# Mutants of an antibody Fv modelled against a DUF736 family protein

The target is a DUF736 family protein from Alphaproteobacteria: MTTIGYVTKSQDIYKGKIKTITIDTEITIIDNLAQASGAAPDFIVLSGNFPIGTGRAKTASKTQRDYITLYFDSPDLPAHFFVNMIQDEQQDDPDAYVLIWDQKRQEPKT

The starting Fv, with its heavy chain (HC) and light chain (LC) each numbered sequentially, is: VH: QVQLVQSGAEVKKPGASVKVSCKASGYISKGETIHWVRQAPGQRPEWMGWIRPSSGDAKYSQKFQDRVNLTRDTSASTVFMELINLRFEDTAIYYCIRGSNFGPWGQGTLVTVSS VL: EIVLTQSPLSLPVTLGQPASISCRSSQDLQYSKDVYYLNWFQQRPGQSPRRLIYKAKNRDSGVPDRFSGSGSGTDFTLRISRVEAEDIGVYYCMQNLEAPSTFGQGTRLEIK

The predicted pose of the binder on its target:
């Protein structure tokens, strides 16, 4: 598991930064206000005005913790990947979140 | 901050069902869940389950899974807890709670099961 | 499921004096290094529970600084440094580490 970014929530918008060897950008994560079909993503990930990914709200089965799975996929990216956005438990700020890349999460089924 | 407002007290007979509403005063983020807890007179609170209003996804306590159903309206601002086949021991105050950290609680809905 | 045991169940105190409430868990409540999913709630007569402390030691917004939480592993304590009349009520510990989330029996705080 590797921390690749941080975001802060304000008024239902998450803003922060993601940084890897190939990606170094500020990001904004907003609710997808399109109709609530089961296939539509819950969130849109933006760099500036450009969509670079989506998100889906999840709840961990054992701990019942709420988190967001982000899926980064854009022509400007060398590959697509998944990131978990979870509350930063090292901070006392309830609005602080970490972006965690987990290799085991990149291939969710066989 | 979003406040949770629940429907009024209910009196039911054994074998009936009850549907308690819980309305958020503002927008509920797609990342949020609403939990349900009940508290019988003089007893500790007891977790019943949660629903994610944006998707309708829900999970139930094993104790209640056969009798409780959590739903939401099309706006996703109101969630509902339905408990079927009511028994005398279901007499309790039922609370909706915002988030898995149990921060804000609704005001509670007294459900009385009496013959 | 995780069982929480509170002590004492009844706690009469004199106004202005300190109070301590213990909560013992049947399992370690550690989520990660130095993070424990143990919470404290206050329920005043006729009211909904109000969260006081989350993650064992963090005061919730608007909670007076006379309330503090401590502990680790399986043993946790809520302290009130100087009890005020408004502190009358029942105090519950709660774990949200594993489903089902569970509560302690409650500690009734009363003024002598």
């Amino acid at each position: 598991m590797t921390t690749i970014g941080y975001v802060t929530k304000s008024q239902d918008i998450y803003k922060g930064k993601i940084k890897t060897i190939t990606i170094d950008t500020e990001i904004t994560i907003i609710d997808n206000l399109a109709q609530a079909s089961g296939a539509a993503p819950d969130f849109i990930v933006l760099s500036g005005n450009f969509p670079i990914g989506t998100g889906r709200a999840k709840t961990a089965s054992k701990t019942q913790r709420d988190y967001i799975t982000l899926y980064f996929d854009s022509p400007d990216l060398p590959a697509h990947f998944f990131v978990n956005m979870i509350q930063d438990e090292q901070q006392d700020d309830p609005d602080a979140y970490v972006l965690i890349w987990d290799q085991k999460r990149q291939e969710p089924k066989t | 901050q979003v406040q949770l407002v629940q429907s009024g007290a209910e009196v039911k007979k054994p074998g009936a069902s009850v549907k308690v509403s819980c309305k958020a005063s503002g927008y509920i983020s797609k990342g949020e869940t609403i939990h349900w807890v009940r508290q019988a007179p003089g007893q500790r609170p007891e977790w019943m389950g949660w629903i994610r209003p944006s998707s309708g996804d829900a999970k139930y306590s094993q104790k209640f899974q056969d009798r409780v159903n959590l739903t939401r309206d099309t706006s996703a601002s109101t969630v509902f807890m339905e408990l079927i086949n009511l028994r005398f021991e279901d007499t309790a105050i039922y609370y909706c709670i915002r988030g898995s950290n149990f921060g804000p609680w609704g005001q509670g809905t007294l459900v009385t099961v009496s013959s | 499921e995780i069982v929480l045991t509170q002590s004492p169940l009844s706690l009469p105190v004199t106004l202005g004096q300190p109070a301590s409430i213990s909560c013992r868990s049947s399992q370690d409540l550690q989520y990660s290094k130095d993070v424990y999913y143990l919470n404290w709630f206050q329920q005043r007569p006729g009211q909904s529970p109000r969260r006081l402390i989350y993650k064992a030691k963090n005061r919730d917004s608007g909670v007076p600084d006379r309330f503090s939480g401590s502990g680790s592993g399986t043993d946790f304590t809520l302290r009130i440094s100087r009890v005020e009349a408004e502190d009358i009520g029942v105090y519950y510990c709660m774990q949200n580490l594993e489903a089902p989330s569970t509560f302690g029996q409650g500690t009734r705080l009363e003024i002598k």

All structures and binding effects described here are predicted by computation and have not been measured experimentally.

## 1. LC Lys55Met

LC Lys55Met is predicted to impair binding severely relative to the starting design, which serves as the template. In CDR-L2, Lys55 forms a salt bridge with target Glu89. Methionine has a similar length but no charge, so the loss of this pairing is a plausible cause. The mutant's placement on the target is too uncertain to assign new contacts.

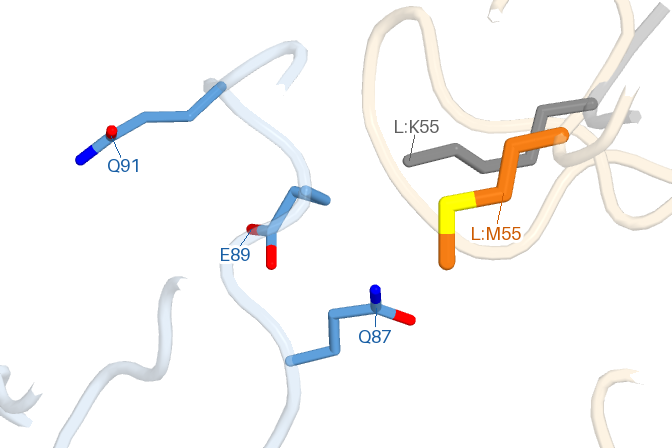
LC Lys55Met beside target Gln87, Glu89 and Gln91, with the old side chain in gray, the new one in orange and target residues in blue. Dashes in these pictures mark polar contacts in a single prediction; the discussion ignores those that don't recur across predictions.

## 2. HC Lys30Val/Ser100Arg

HC Lys30Val/Ser100Arg underperforms the template in silico. In CDR-H1, Lys30 hydrogen-bonds to the backbone of target Asn32 and rests against Asp42 and Phe43, whereas valine only packs against Asp31 and Asp42. In CDR-H3, Ser100 makes little contact. Arginine reaches target Asp95, Tyr97 and the Pro94 backbone, but approaches the like-charged Lys9. HC Thr33 also loses its packing, and HC Arg52 its salt bridge, with target Asp66. These costs may outweigh the gains, though neither mutation is isolated.

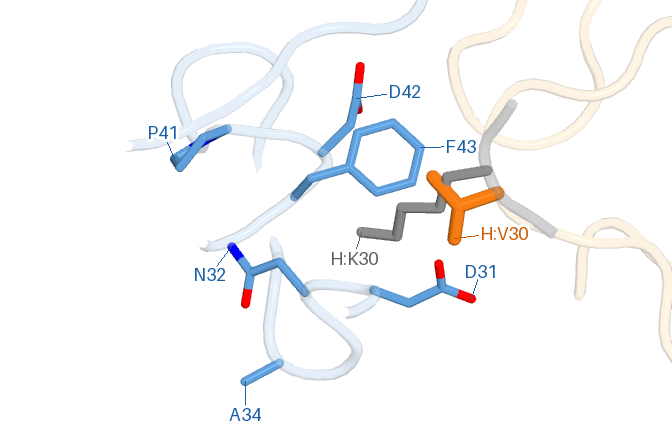
HC Lys30Val with target Asp31, Asn32, Ala34, Pro41, Asp42 and Phe43.

## 3. HC Ser100Asn

With HC Ser100Asn, predicted binding is essentially unchanged, and the template is retained. Serine only grazes target Gln64, Arg65 and Asp66, while the longer asparagine hydrogen-bonds to the Gln64 backbone. The new bond may do little more than replace one with water.

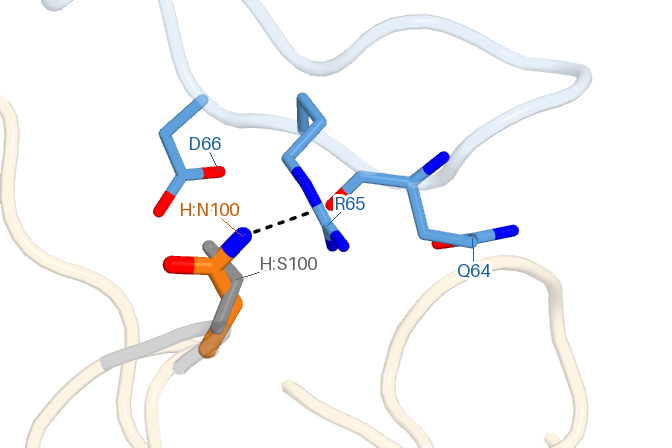
HC Ser100Asn with target Gln64, Arg65 and Asp66.

## 4. HC Arg52Ile/LC Asn96Lys

HC Arg52Ile/LC Asn96Lys is predicted to destabilize the complex greatly. In CDR-H2, Arg52 lies against target Ala57 and Lys58, hydrogen-bonds to Thr59 and the Lys58 backbone, and pairs with Asp66. Isoleucine cannot supply these polar interactions. In CDR-L3, Asn96 hydrogen-bonds to target Arg65, which a lysine could repel. Either mutation may be responsible, and the mutant yields no reliable model of the complex to distinguish them.

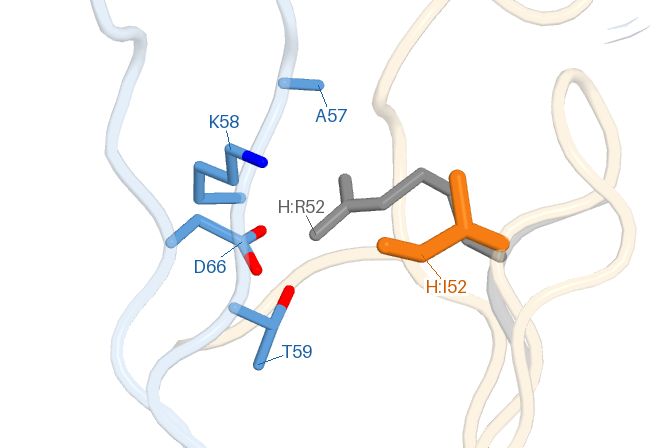
HC Arg52Ile with target Ala57, Lys58, Thr59 and Asp66.

## 5. HC Thr33Ile

Predicted binding is weaker with HC Thr33Ile. This CDR-H1 threonine packs against target Asp66 and hydrogen-bonds to it, while isoleucine merely brushes Thr59. The salt bridge from HC Arg52 to Asp66 and the hydrogen bond from HC Trp50 to target Gln64 also disappear. New contacts elsewhere, including a bond from HC Ser100 to Asp66, do not compensate. The carboxylate appears to suit a small hydroxyl-bearing neighbor better than a bulkier hydrocarbon.

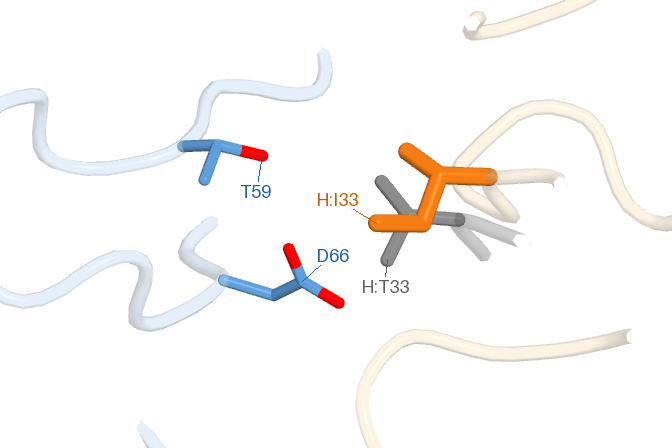
HC Thr33Ile with target Thr59 and Asp66.

## 6. LC Tyr37Phe

LC Tyr37Phe is predicted to improve binding, and this mutant becomes the template. In CDR-L1, Tyr37 both packs against and hydrogen-bonds to target Arg65 and Glu89. Phenylalanine gives up the hydrogen bonds but keeps the packing, suggesting that the ring is the useful part. The contacts alone do not explain the gain, although the hydroxyl may cost more to remove from water than its bonds return.

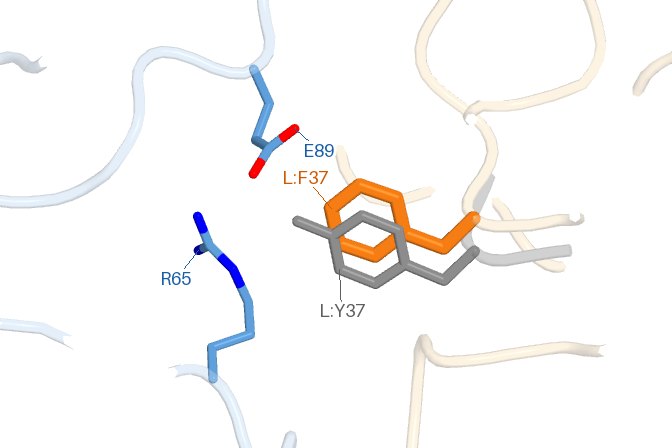
LC Tyr37Phe with target Arg65 and Glu89.

## 7. HC Tyr27Asp/LC Leu97Met

HC Tyr27Asp/LC Leu97Met underperforms the new template by a wide margin in silico. In CDR-H1, Tyr27 packs against and hydrogen-bonds to target Asp31, whereas aspartate makes no lasting contact. HC Lys30 also loses its packing with target Asp42, and LC Lys55 its bond to the Gln91 backbone. Position 97 in CDR-L3 is peripheral with either side chain. Replacing a ring with a short acid beside an acidic patch is therefore the likelier cause, though it is not tested alone.

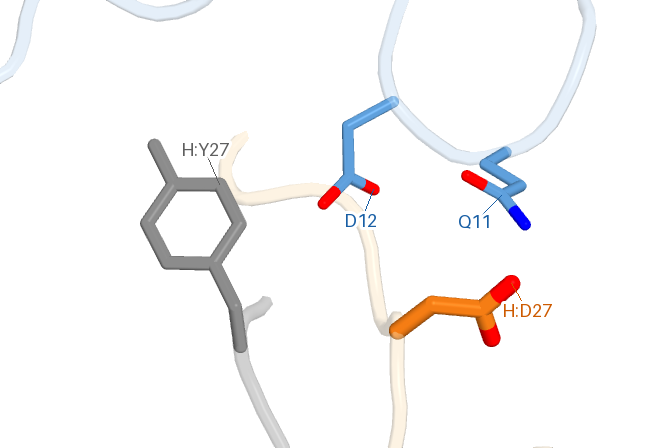
HC Tyr27Asp with target Gln11 and Asp12, the previous binder superimposed on the new pose.

## 8. HC Ser29Arg

HC Ser29Arg is predicted to impair binding. The CDR-H1 serine sits at the fringe of target Asp12 and Asp31. Arginine packs against Asp12 and forms a salt bridge with it, but also comes close to target Lys9. Meanwhile, HC Tyr27 loses its packing with Asp31, and both the HC Thr33 packing and the HC Arg52 salt bridge at target Asp66 are lost. The added ion pair seems to come at the expense of more useful contacts.

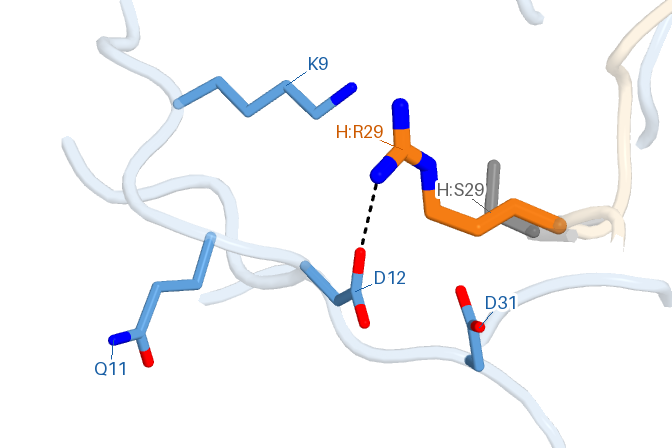
HC Ser29Arg with target Lys9, Gln11, Asp12 and Asp31.

## 9. HC Lys59Ile/LC Ser32Gly

For HC Lys59Ile/LC Ser32Gly, predicted binding is weaker than for the template. Lys59 in CDR-H2 makes slight contact with target Ser61, which isoleucine does not maintain. Ser32 in CDR-L1 hydrogen-bonds to target Gln90, while glycine hardly meets it. The missing hydroxyl or a more flexible loop could account for the decline, despite a gained bond from the LC Asn96 backbone to target Arg65, but the two mutations cannot be separated.

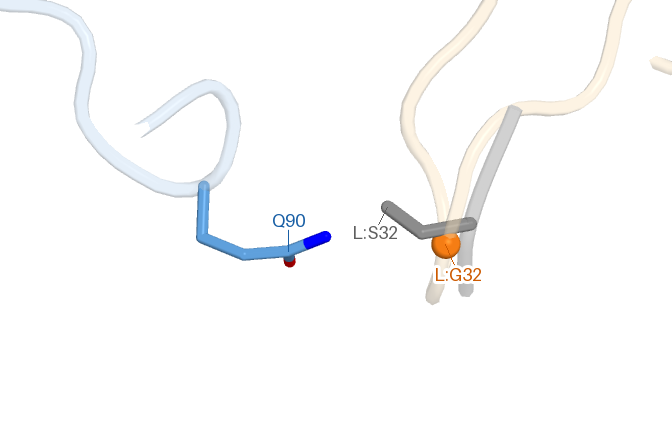
LC Ser32Gly with target Gln90.

## 10. HC Ser100Ala/LC Asn58Lys

HC Ser100Ala/LC Asn58Lys performs about as well as the template in silico and is not carried forward. Alanine, like serine, makes only marginal contact with target Gln64 and Arg65. In CDR-L2, lysine turns a glancing contact with target Asp92 into packing and a salt bridge, and HC Ser29 and Thr33 gain hydrogen bonds. However, LC Tyr54 loses its bond to the Asp92 backbone, HC Tyr27 its packing with target Asp31, and HC Arg52 its salt bridge with target Asp66. The gains and losses appear to cancel.

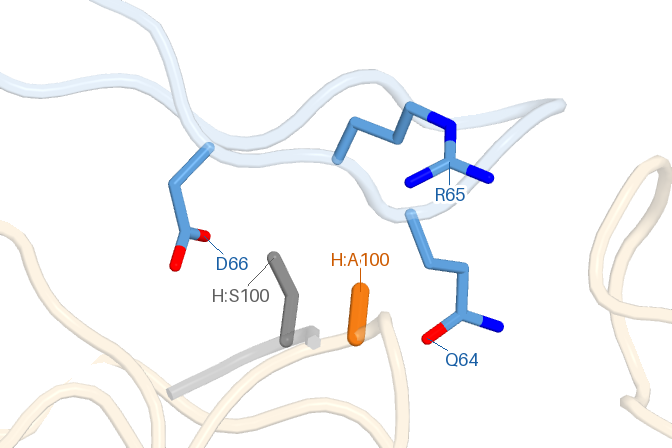
HC Ser100Ala with target Gln64, Arg65 and Asp66.

## 11. HC Thr33Ser

HC Thr33Ser has no appreciable effect on predicted binding, so the template keeps threonine. Serine loses the packing against target Asp66 but preserves the side-chain hydrogen bond and adds one from its backbone. Together with the isoleucine result, this suggests that the hydroxyl matters more here than the methyl group.

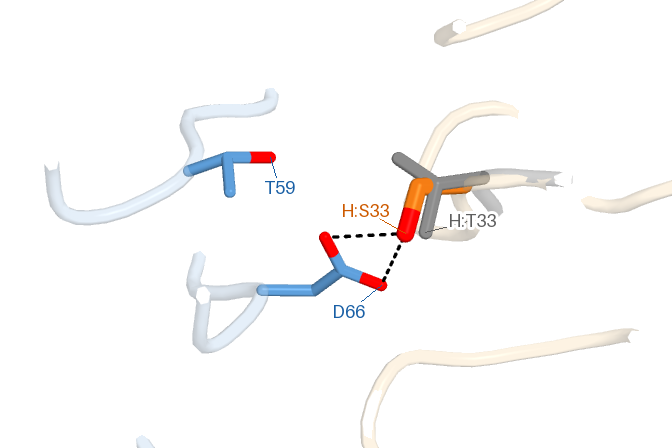
HC Thr33Ser with target Thr59 and Asp66.

## 12. HC Gly31Ala/Ser100Gly

HC Gly31Ala/Ser100Gly leaves the predicted stability of the complex about the same, and neither mutation is retained. Gly31 in CDR-H1 scarcely contacts target Phe43, Ala57 and Asp66, while alanine's methyl group packs against Ile68. Glycine at position 100 only skims target Gln64. The added packing may be too small to matter, or it may be offset by the second mutation.

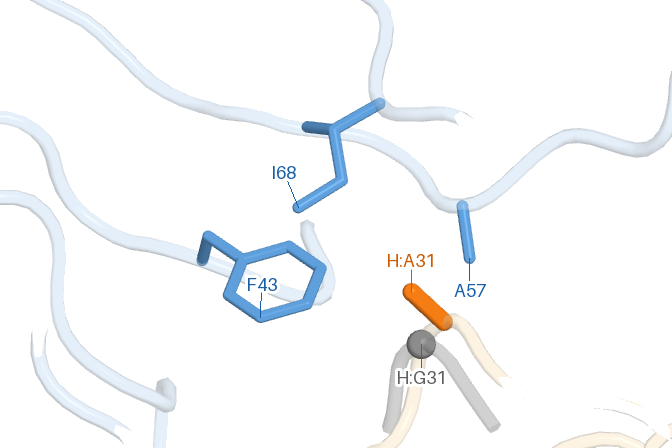
HC Gly31Ala with target Phe43, Ala57 and Ile68.

## 13. LC Phe37Ile/Tyr54Val

LC Phe37Ile/Tyr54Val is predicted to destabilize the complex. Isoleucine reduces the ring's packing against target Arg65 and Glu89 to a faint contact with Arg65. At framework position 54, valine loses the tyrosine's bond to the target Asp92 backbone and makes no persistent contact. HC Thr33 and LC Lys55 also lose contacts, while HC Asn101 and LC Asn96 gain hydrogen bonds. The branched side chains probably lack the reach of the aromatics, though their individual effects are unknown.

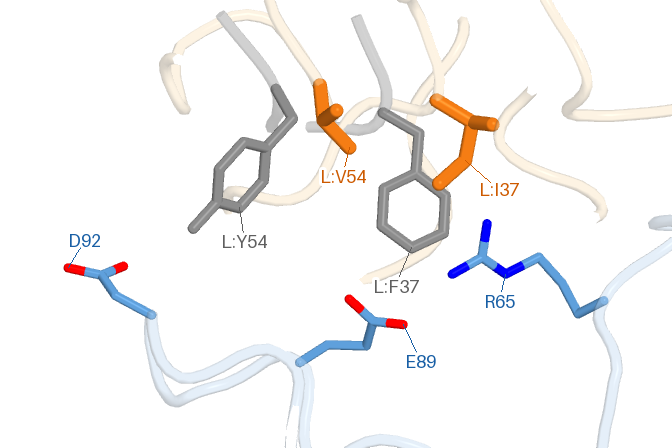
LC Phe37Ile/Tyr54Val with target Arg65, Glu89 and Asp92.

## 14. HC Gly31Met/LC Leu97Thr

HC Gly31Met/LC Leu97Thr outperforms the template in silico and replaces it. Where glycine makes almost no contact, methionine packs against target Asp66, Tyr67, Ile68 and Tyr97. Its long, flexible side chain suits this largely nonpolar patch and reaches further than alanine. Threonine, like leucine, remains peripheral near target Thr63. HC Asn101 also gains a bond to target Arg65, and LC Tyr31 gains packing with Thr63. The contacts point to methionine as the main contributor, but no mutant isolates it.

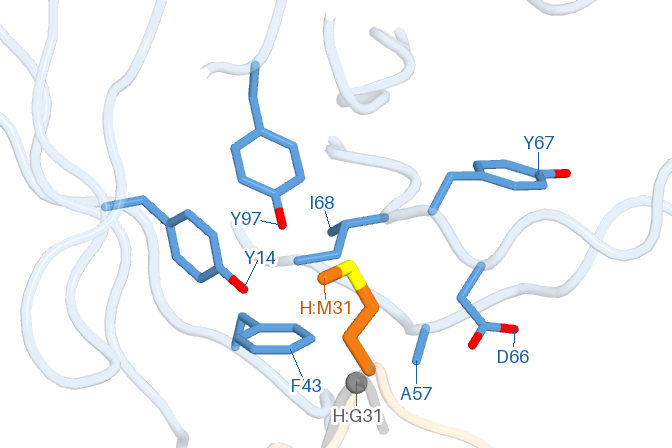
HC Gly31Met with target Tyr14, Phe43, Ala57, Asp66, Tyr67, Ile68 and Tyr97.

## 15. LC Ser101Tyr

Predicted binding is much weaker with LC Ser101Tyr, and the template stands. In CDR-L3, serine hydrogen-bonds to target Gln64. Tyrosine packs against Gln64 and bonds to the backbones of Thr63 and Gln64, and HC Trp50 and LC Asn58 also gain bonds. Yet HC Lys30, Met31 and Thr33 lose packing with target Phe43, Tyr97 and Asp66, respectively. The bulky ring may shift the Fv enough to loosen CDR-H1.

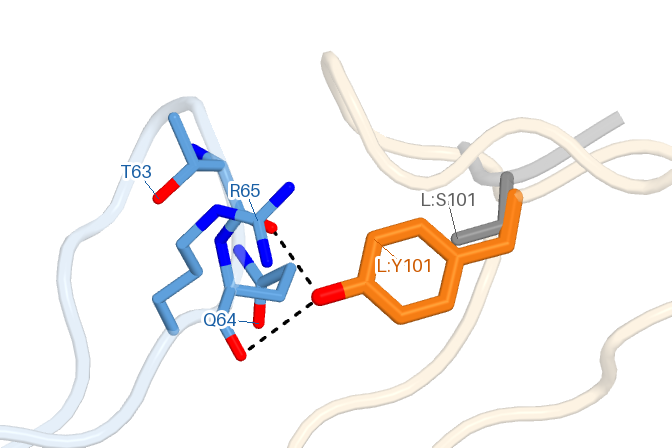
LC Ser101Tyr with target Thr63, Gln64 and Arg65.

## Final design and target preferences

The best design is mutant 14, which combines HC Gly31Met with LC Tyr37Phe/Leu97Thr. It greatly outperforms the starting Fv in silico, and its interface is modelled with confidence.

Its sequence is: VH: QVQLVQSGAEVKKPGASVKVSCKASGYISKMETIHWVRQAPGQRPEWMGWIRPSSGDAKYSQKFQDRVNLTRDTSASTVFMELINLRFEDTAIYYCIRGSNFGPWGQGTLVTVSS VL: EIVLTQSPLSLPVTLGQPASISCRSSQDLQYSKDVYFLNWFQQRPGQSPRRLIYKAKNRDSGVPDRFSGSGSGTDFTLRISRVEAEDIGVYYCMQNTEAPSTFGQGTRLEIK

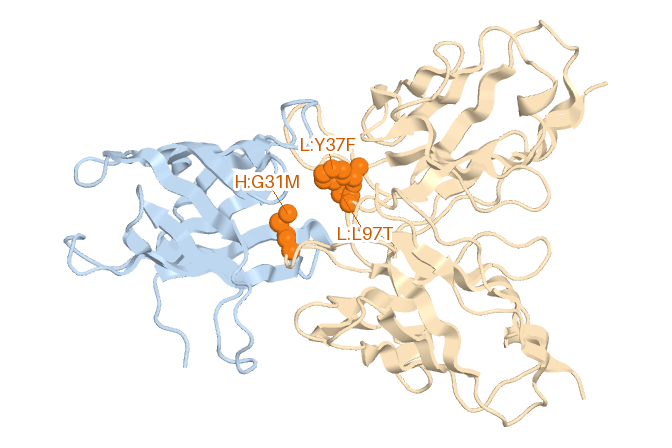
The final complex, with the target in pale blue, the binder in pale orange and side chains that differ from the start as orange spheres.

The predictions favor a binder that engages target Asp66 with a hydroxyl at HC 33 and arginine at HC 52, and target Glu89 with lysine at LC 55. Phenylalanine is preferred at LC 37, against target Arg65 and Glu89, and a small polar residue at LC 101, beside target Gln64. Evidence from double mutants also supports a long nonpolar side chain at HC 31, against target Ile68 and Tyr97, and retaining HC Tyr27 and Lys30 along the target's Asp31 and Asp42 patch. HC 100 appears to tolerate several small residues.

The predictions disfavor removing the charge at LC 55, placing a bulky hydrocarbon at HC 33, or trading the interface aromatics for short side chains. They also argue against arginine at HC 29 and tyrosine at LC 101, whose new local bonds come with lost contacts elsewhere, particularly around target Asp66.